Scientist: The target is a DUF4168 domain-containing protein from Photobacterium: MQNTQARVAQPSSLAVKFAKYSLPLMLVAMFALAPKANASDAATETVANQQETTHRINSIQRDLTSIRQQTLQSNPDLVEQAKAFETAYQKKAEEIGYDPNAFITKAQEIQTKVRDEATSEEERSKLIQEFADAKKAMAMQRESILADEELMAMQEKLQKDTFAAMKEQNPDTEKLVTELNELLTSLQ

The starting minibinder is: EEEEEEKRKILLRIIIQFDFEYIFLYIRKKELEEEGGGGEEEAEIIERMMAQLSSLMMRMIESVLS

In silico complex, binder last:
């Protein structure tokens, strides 16, 4: 019985767009949130300089994101490379059992149990360890993905081809990337 | 129901975006290491950024779960 060939699949889903891989946007959020939250309250002038640097970083990231989007719109081959990488990534994730959806379900269950007033301290300690173990397992699976040389080669080619096309699209691209790297280094 | 499904979609996007940014940084670090030692300072900065990105992802997940 081959009813699986029936055309049940329907395209009404949201556009699962190639993620907005803005190289700059996540990196700036990381630096703004992680290293400076605790250290800088004592120096108002230092804070003002870091705020100005962060503002420039964000501006560069917005410009690079716009250039990348324009570049992808003009380069269907890059879009196809990105889709091919995404497909290969998903296949690798399935092969090694990397399942972010299952992780989310487990994390939600642990949070609910940890917040329950009836949860004993012994059970709470066990749940905290279980969450730590789940995080460690996810990190190990991520490292296994990085060890896939063919998958990494696909992404490396995509990155190089995309930057080359971005430089053709907008001559400021390399200058913006260079300034971004200098600014990120100065926050160290 | 639908609120919980929306949170799940947000969490999935956070994890997937982190994975792709993490891969991007790994490849950049590898390229800098191959430039004959001229990029070792920048590679060390990227390695710290990869560690900080992991911490940020977990904080964002915990925030959405709250």
């Amino acid at each position: 019985m081959q009813n699986t060939q029936a055309r049940v699949a329907q395209p009404s889903s949201l556009a699962v767009k190639f993620a907005k891989y803005s190289l700059p946007l996540m990196l700036v959020a990381m630096f703004a949130l992680a290293p400076k939250a605790n250290a800088s309250d004592a120096a108002t002038e230092t804070v003002a300089n870091q705020q100005e640097t962060t503002h420039r970083i964000n501006s560069i990231q917005r410009d690079l994101t716009s250039i990348r989007q324009q570049t992808l719109q003009s380069n269907p081959d890059l879009v196809e490379q990105a889709k091919a990488f995404e497909t290969a990534y998903q296949k690798k994730a399935e092969e090694i059992g990397y399942d972010p959806n299952a992780f989310i379900t487990k994390a939600q269950e642990i949070q609910t149990k940890v917040r329950d007033e009836a949860t004993s301290e012994e059970e709470r300690s066990k749940l905290i360890q279980e969450f730590a173990d789940a995080k460690k397992a996810m990190a190990m699976q991520r490292e296994s993905i990085l060890a896939d040389e063919e998958l990494m080669a696909m992404q490396e080619k995509l990155q190089k081809d995309t930057f080359a096309a971005m430089k053709e699209q907008n001559p400021d691209t390399e200058k913006l990337v260079t300034e971004l790297n200098e600014l990120l280094t100065s926050l160290q | 129901e639908e609120e919980e499904e929306e949170k799940r979609k947000i969490l999935l996007r956070i994890i997937i975006q982190f994975d792709f940014e993490y891969i991007f940084l790994y490849i950049r670090k590898k390229e800098l290491e191959e430039e004959g030692g001229g990029g070792e300072e920048e590679a060390e900065i990227i390695e710290r950024m990869m560690a900080q990105l992991s911490s940020l992802m977990m904080r964002m997940i915990e925030s959405v779960l709250s």

All structures and binding effects here are computed estimates, with no experimental test behind them.

What does I23S+I45L+L56T do?

Colleague: Computed binding goes down sharply. Binder Ile23, in helix 1, nestles among target Phe85, Tyr89, Leu146, Met152 and Gln155, whereas serine only hydrogen-bonds to Gln155. In helix 2, Leu45 loosens against target Thr185 and Thr56 loses target Met30 and Leu33. The binder also moves. Underfilling a greasy pocket probably hurts, though no swap is isolated.

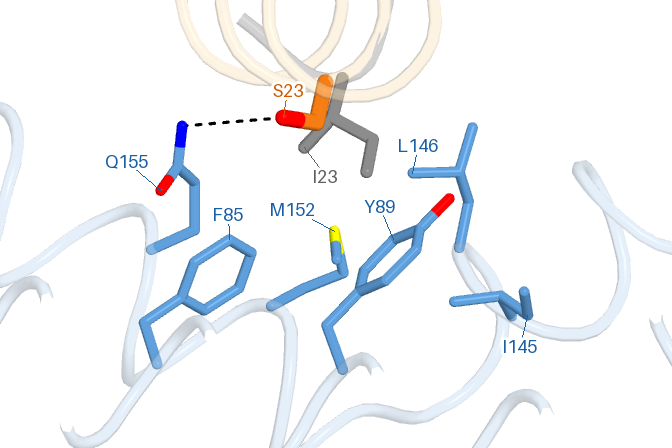
I23S beside target Phe85, Tyr89, Leu146, Met152 and Gln155, with the old side chain gray, the new one orange and target residues blue. Dashes in these pictures mark polar contacts in a single prediction; a bond that most other predictions lack is treated as absent in the text.

Scientist: And F18L+L53F+I61M?

Colleague: It is predicted to destabilize the complex greatly. Binder Phe18 starts against target Arg142, where an aromatic face suits arginine's flat, charged end, while binder Leu53 and Ile61 only graze the target. The variant cannot be placed reliably, so its contacts are unknown.

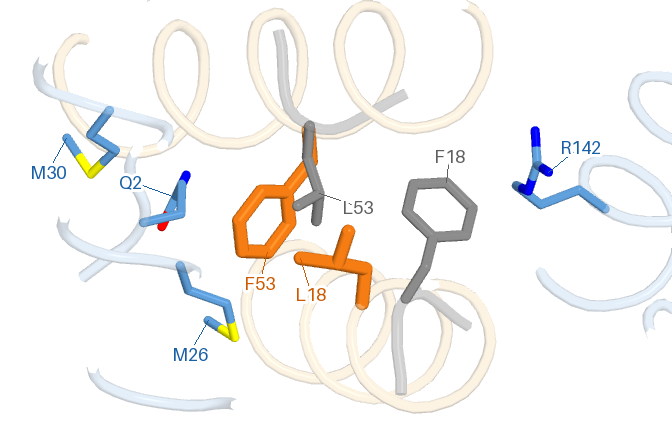
L53F and F18L with target Met26, Met30 and Arg142.

Scientist: How does R8L+F24Y+E62L fare?

Colleague: There is a large drop in computed binding. Binder Arg8 hydrogen-bonds to target Asn101, Thr105 and Gln108; leucine cannot, and keeps only the contact with Ile104. Binder Tyr24 stays against target Gln159 but trades Leu23 for Pro24, and binder position 62 remains peripheral. The missing hydrogen bonds may contribute.

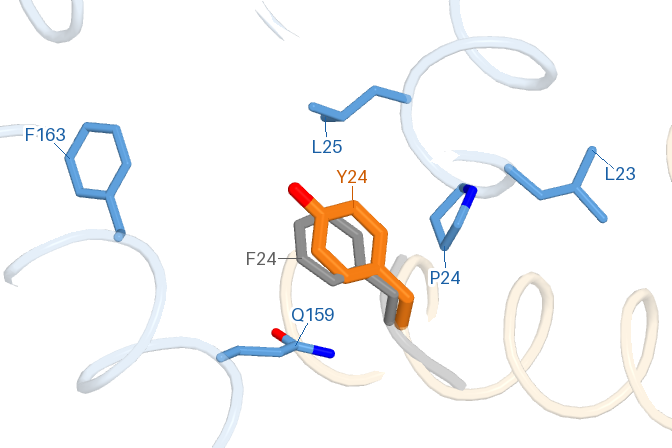
F24Y near target Leu23, Pro24 and Gln159.

Scientist: What about F20V+Y22F+L65F?

Colleague: The predicted complex is much less stable, with no trustworthy arrangement. Originally, binder Phe20 lies against target Phe85, Glu86 and Tyr89, and binder Leu65 against target Ala107, Gln108 and Gln111. Valine offers far less surface, while Y22F removes the hydroxyl that can bond to target Glu143. Their shares of the loss are unclear.

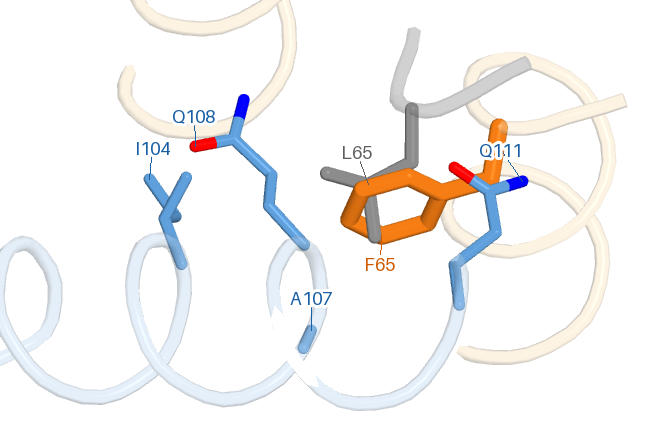
L65F with target Ile104, Ala107, Gln108 and Gln111.

Scientist: Suppose we take F18L+R59K+S66G.

Colleague: Computed binding falls steeply, and again the placement is uncertain. Binder Arg59 only brushes target Leu33 and Ala34, as the terminal Ser66 does target Arg115. Both rounds containing F18L go this way, which suggests the ring against target Arg142 matters, without proving it.

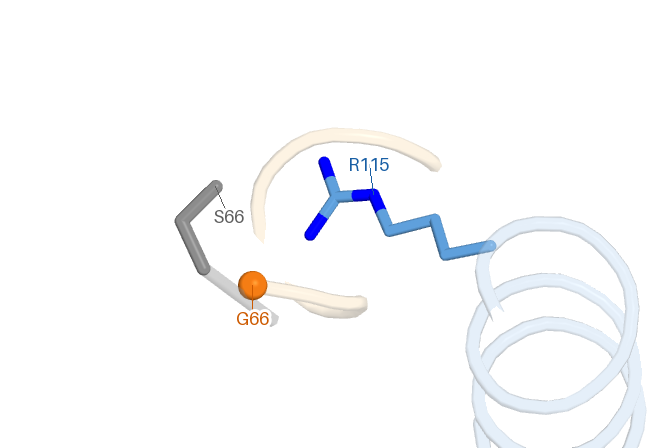
S66G beside target Arg115.

Scientist: What happens with R8K+F24L+E62N?

Colleague: These swaps are predicted to destabilize the complex severely, leaving no dependable model. Lysine keeps binder Arg8's charge but has fewer hydrogen-bond donors, and leucine replaces the ring touching target Leu23 and Gln159. Binder Glu62 has little contact to lose. The cause stays open.

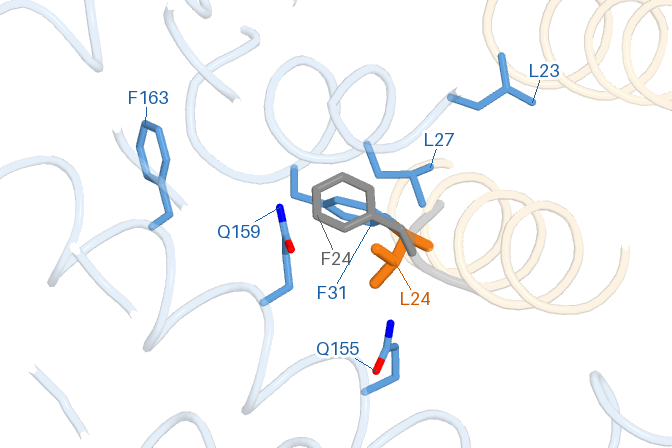
F24L among target Leu23, Leu27, Gln155 and Gln159.

Scientist: Next is D19T+Y22E+F24W+L65D.

Colleague: Computed binding goes far down, with no credible docking position. Binder Asp19 hydrogen-bonds to target Tyr89 and Tyr98 and forms a salt bridge with Arg142, which neutral threonine cannot do. Binder Glu22 would bring a negative charge near target Glu143, Trp24 adds bulk, and Asp65 puts charge in place of a hydrophobic contact. Any could contribute.

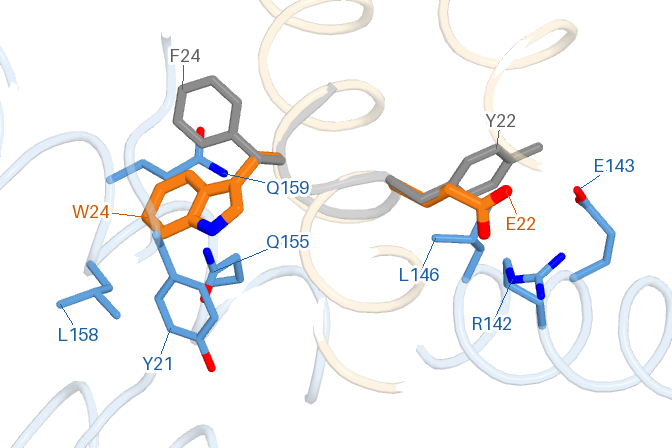
F24W and Y22E, laid onto the earlier design's pose, with target Arg142, Glu143, Leu146 and Gln159.

Scientist: Where does L11A+L12Q+I27V+E31R leave us?

Colleague: With lower computed binding. Binder Ala11 still touches target Ile104, but polar Gln12 largely gives up leucine's hold on Pro100 and Ile104, and binder Arg8 loses its bonds to target Asn101 and Thr105. Binder Val27 adds target Met152. Binder Arg31 turns repulsion from target Glu156 into a salt bridge, yet sits near positive Lys160. The weakened hydrophobic patch may outweigh the gains.

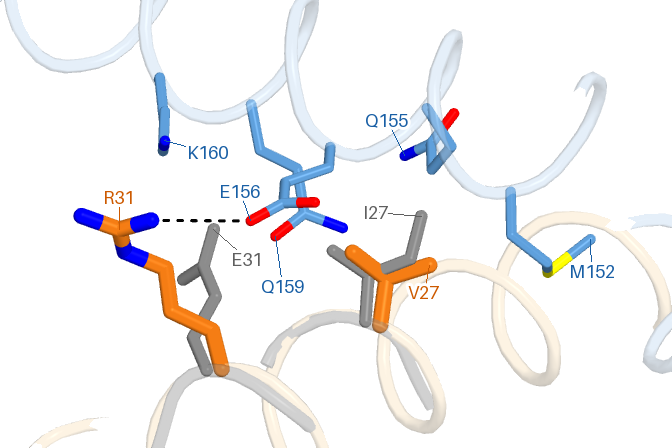
I27V and E31R with target Met152, Glu156, Gln159 and Lys160.

Scientist: And R8K+I23M+I27L+L65F?

Colleague: That set is predicted to destabilize the complex. Of arginine's hydrogen bonds, binder Lys8 keeps only the one to target Gln108. Binder Met23 reaches target Ile145 and Leu151 but leaves Tyr89, while binder Leu27 gains target Met152 and loses Gln155 and Gln159. Binder Phe65 exchanges target Ala107 for Ile104. Similar chemistry in different shapes seems to fit less well.

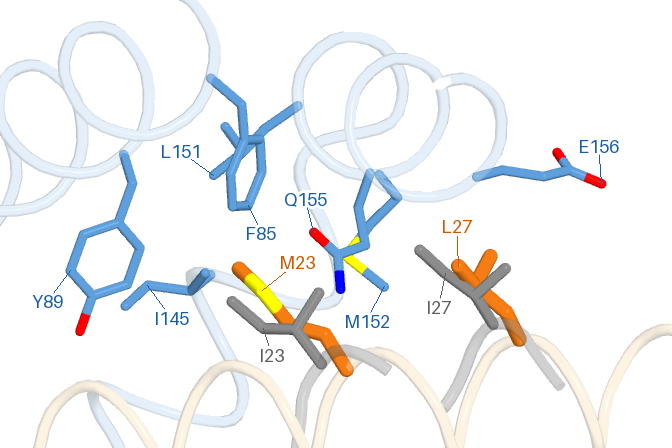
I23M and I27L with target Phe85, Tyr89, Met152, Gln155 and Glu156.

Scientist: What comes of L11A+F24A+E41K?

Colleague: Computed binding goes up, and this replaces the starting design as the running best. Binder Ala11 keeps target Ile104, Ala24 merely skims the target, and position 41 has no lasting contact before or after. The binder resettles, its Arg8 losing the bonds to target Asn101 and its Glu21 leaving target Met26. Removing the ring may permit better seating, but the contacts don't explain the gain.

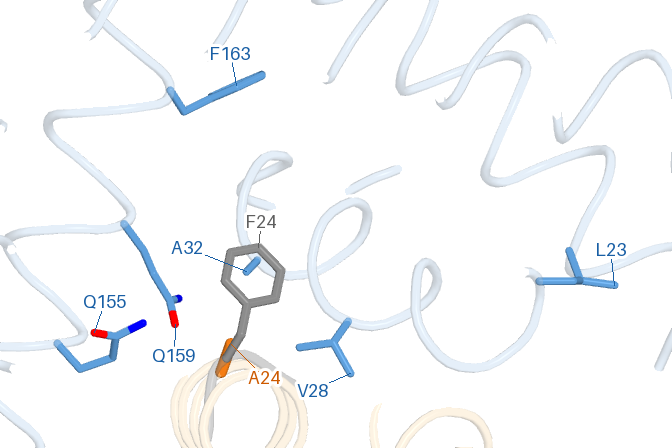
F24A near target Leu23, Ala32, Gln155 and Gln159.

Scientist: On that design, what does I14L+D19E+L25I+E62R do?

Colleague: It is predicted to destabilize the complex substantially. The longer binder Glu19 keeps target Arg142 and Tyr98 but no longer hydrogen-bonds to Tyr89. Binder Leu14, Ile25 and Arg62 lose their predecessors' contacts with target Phe18, Val28 and Phe131, respectively. Binder Arg8 also lets go of its bonds to target Thr105 and Gln108. Several losses probably add up.

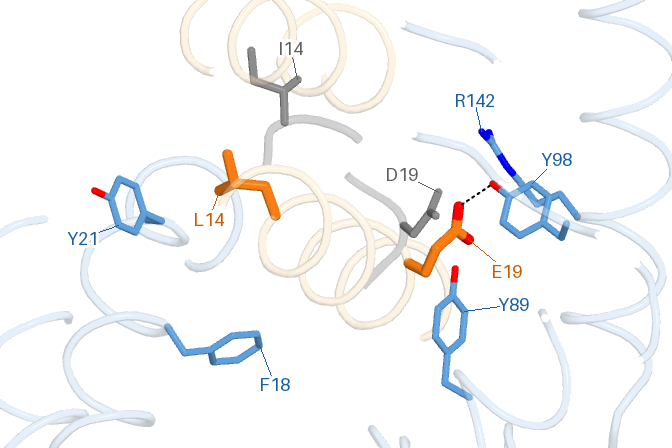
D19E and I14L with target Phe18, Tyr21, Tyr89, Tyr98 and Arg142.

Scientist: How about E31M+M49E+L56Q?

Colleague: Computed binding is essentially unchanged, so the running best stands. Binder Met31 replaces a repulsive charge with a neutral chain along target Glu156 and Lys160. Binder Glu49 and Gln56 give up contacts with target Phe31 and Pro24, and the binder shifts, bringing its Glu34 near target Glu156. Gains and losses may cancel.

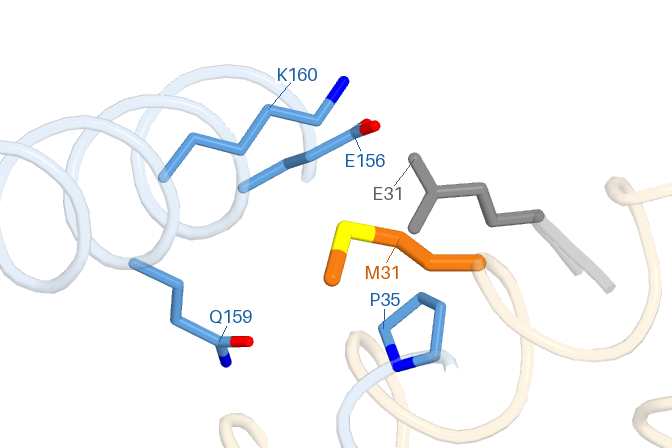
E31M beside target Pro35, Glu156, Gln159 and Lys160.

Scientist: And I10K+E31R+L53Y?

Colleague: The predicted complex becomes less stable. Binder Lys10 loses isoleucine's contact with target Leu14, and binder position 53 moves from target Leu25 to Leu27 and Met30. Binder Glu4 loses its bond to target Gln108. Binder Arg31 again pairs with target Glu156 beside Lys160, so that neighboring positive charge may offset the salt bridge.

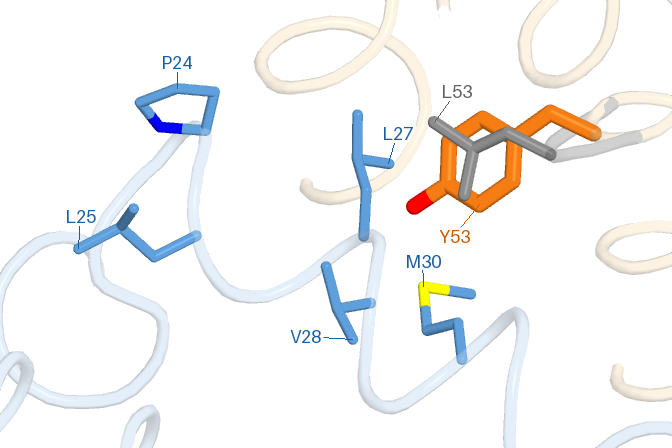
L53Y among target Pro24, Leu25, Leu27 and Met30.

Scientist: What is the effect of A24G+E42L+L53W+L65F?

Colleague: Computed binding goes down. Binder Gly24 makes a backbone hydrogen bond to target Gln159, binder Leu42 gains target Asn181 and Leu184, and binder Trp53 trades target Leu25 for Leu27. Binder Phe65 keeps leucine's partners. However, the binder repositions and its Phe18 leaves target Arg142. That loss, or glycine's tendency to loosen a helix, could be responsible.

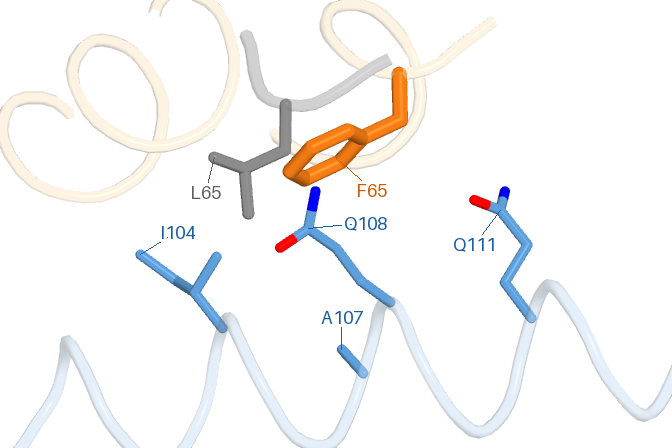
L65F with target Ile104, Ala107, Gln108 and Gln111.

Scientist: What about E4R+Y22M+I27V+L56Q?

Colleague: This is predicted to stabilize the complex and becomes the running best. Binder Arg4 lies along target Gln108 with a backbone hydrogen bond, where glutamate had a hydrogen bond alone. Binder Met22 keeps target Arg142 but drops Leu146 and Glu143, binder Val27 adds target Gln159, and binder Gln56 leaves target Pro24. As the binder settles differently, its Ile15 gains target Phe103 and its Arg48 bonds to target Gln188. I27V and L56Q appeared earlier without a gain, so the combination may matter.

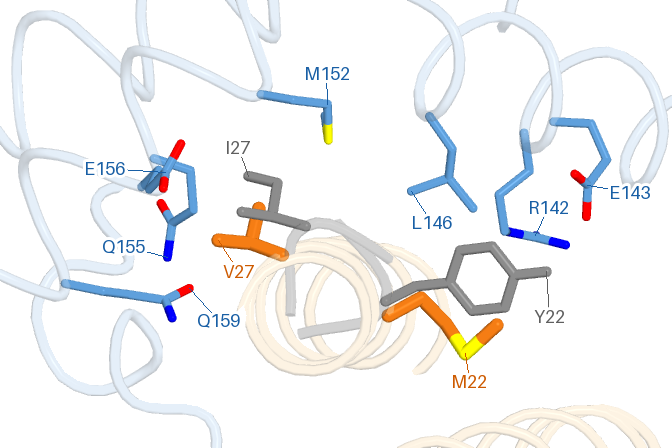
I27V and Y22M with target Arg142, Leu146, Met152, Glu156 and Gln159.

Scientist: Which design is best overall?

Colleague: That one, carrying L11A+F24A+E41K and E4R+Y22M+I27V+L56Q. It has a confidently modeled interface and higher computed binding than the start: EEEREEKRKIALRIIIQFDFEMIALYVRKKELEEEGGGGEKEAEIIERMMAQLSSQMMRMIESVLS

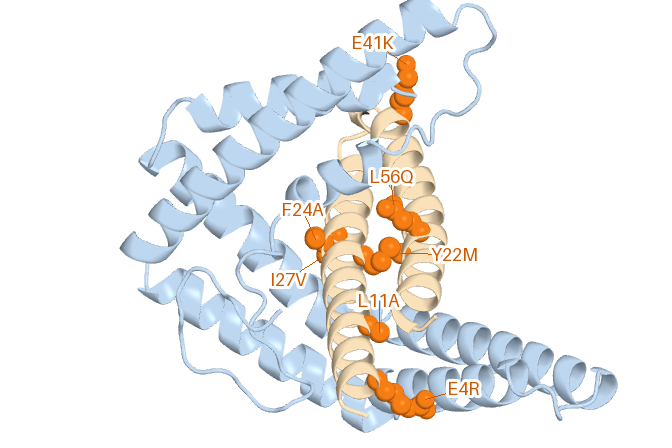
The whole final complex, with the target pale blue, the binder pale orange and side chains that differ from the start as orange spheres.

Scientist: So what does this target want from a binder?

Colleague: The predictions favor a mostly hydrophobic helix 1 with a precise polar anchor, although the swaps come in groups, so single-position preferences are inferences. The anchor is binder Asp19, meeting target Tyr89, Tyr98 and Arg142. Around it, they favor binder Phe18 against target Arg142, binder Phe20 against target Phe85 and Tyr89, and binder Ile23 in the pocket by target Leu146 and Met152.

Binder Leu12 and Ile15 cover target Pro100 and Ile104, with binder arginines at 4 and 8 along target Gln108. Alanine serves at binder 11 and 24, methionine at 22 and valine at 27. In helix 2, binder Met58 rests against target Phe103 and Lys135, and binder Leu65 against target Ile104 and Gln108, while binder 56 can do without contact.

The predictions disfavor sets that replace binder Arg8, Phe18, Asp19, Phe20, Ile23 or Leu65, even conservatively, or that put arginine at 31, aromatics at 53, or tyrosine, tryptophan, leucine or glycine at 24.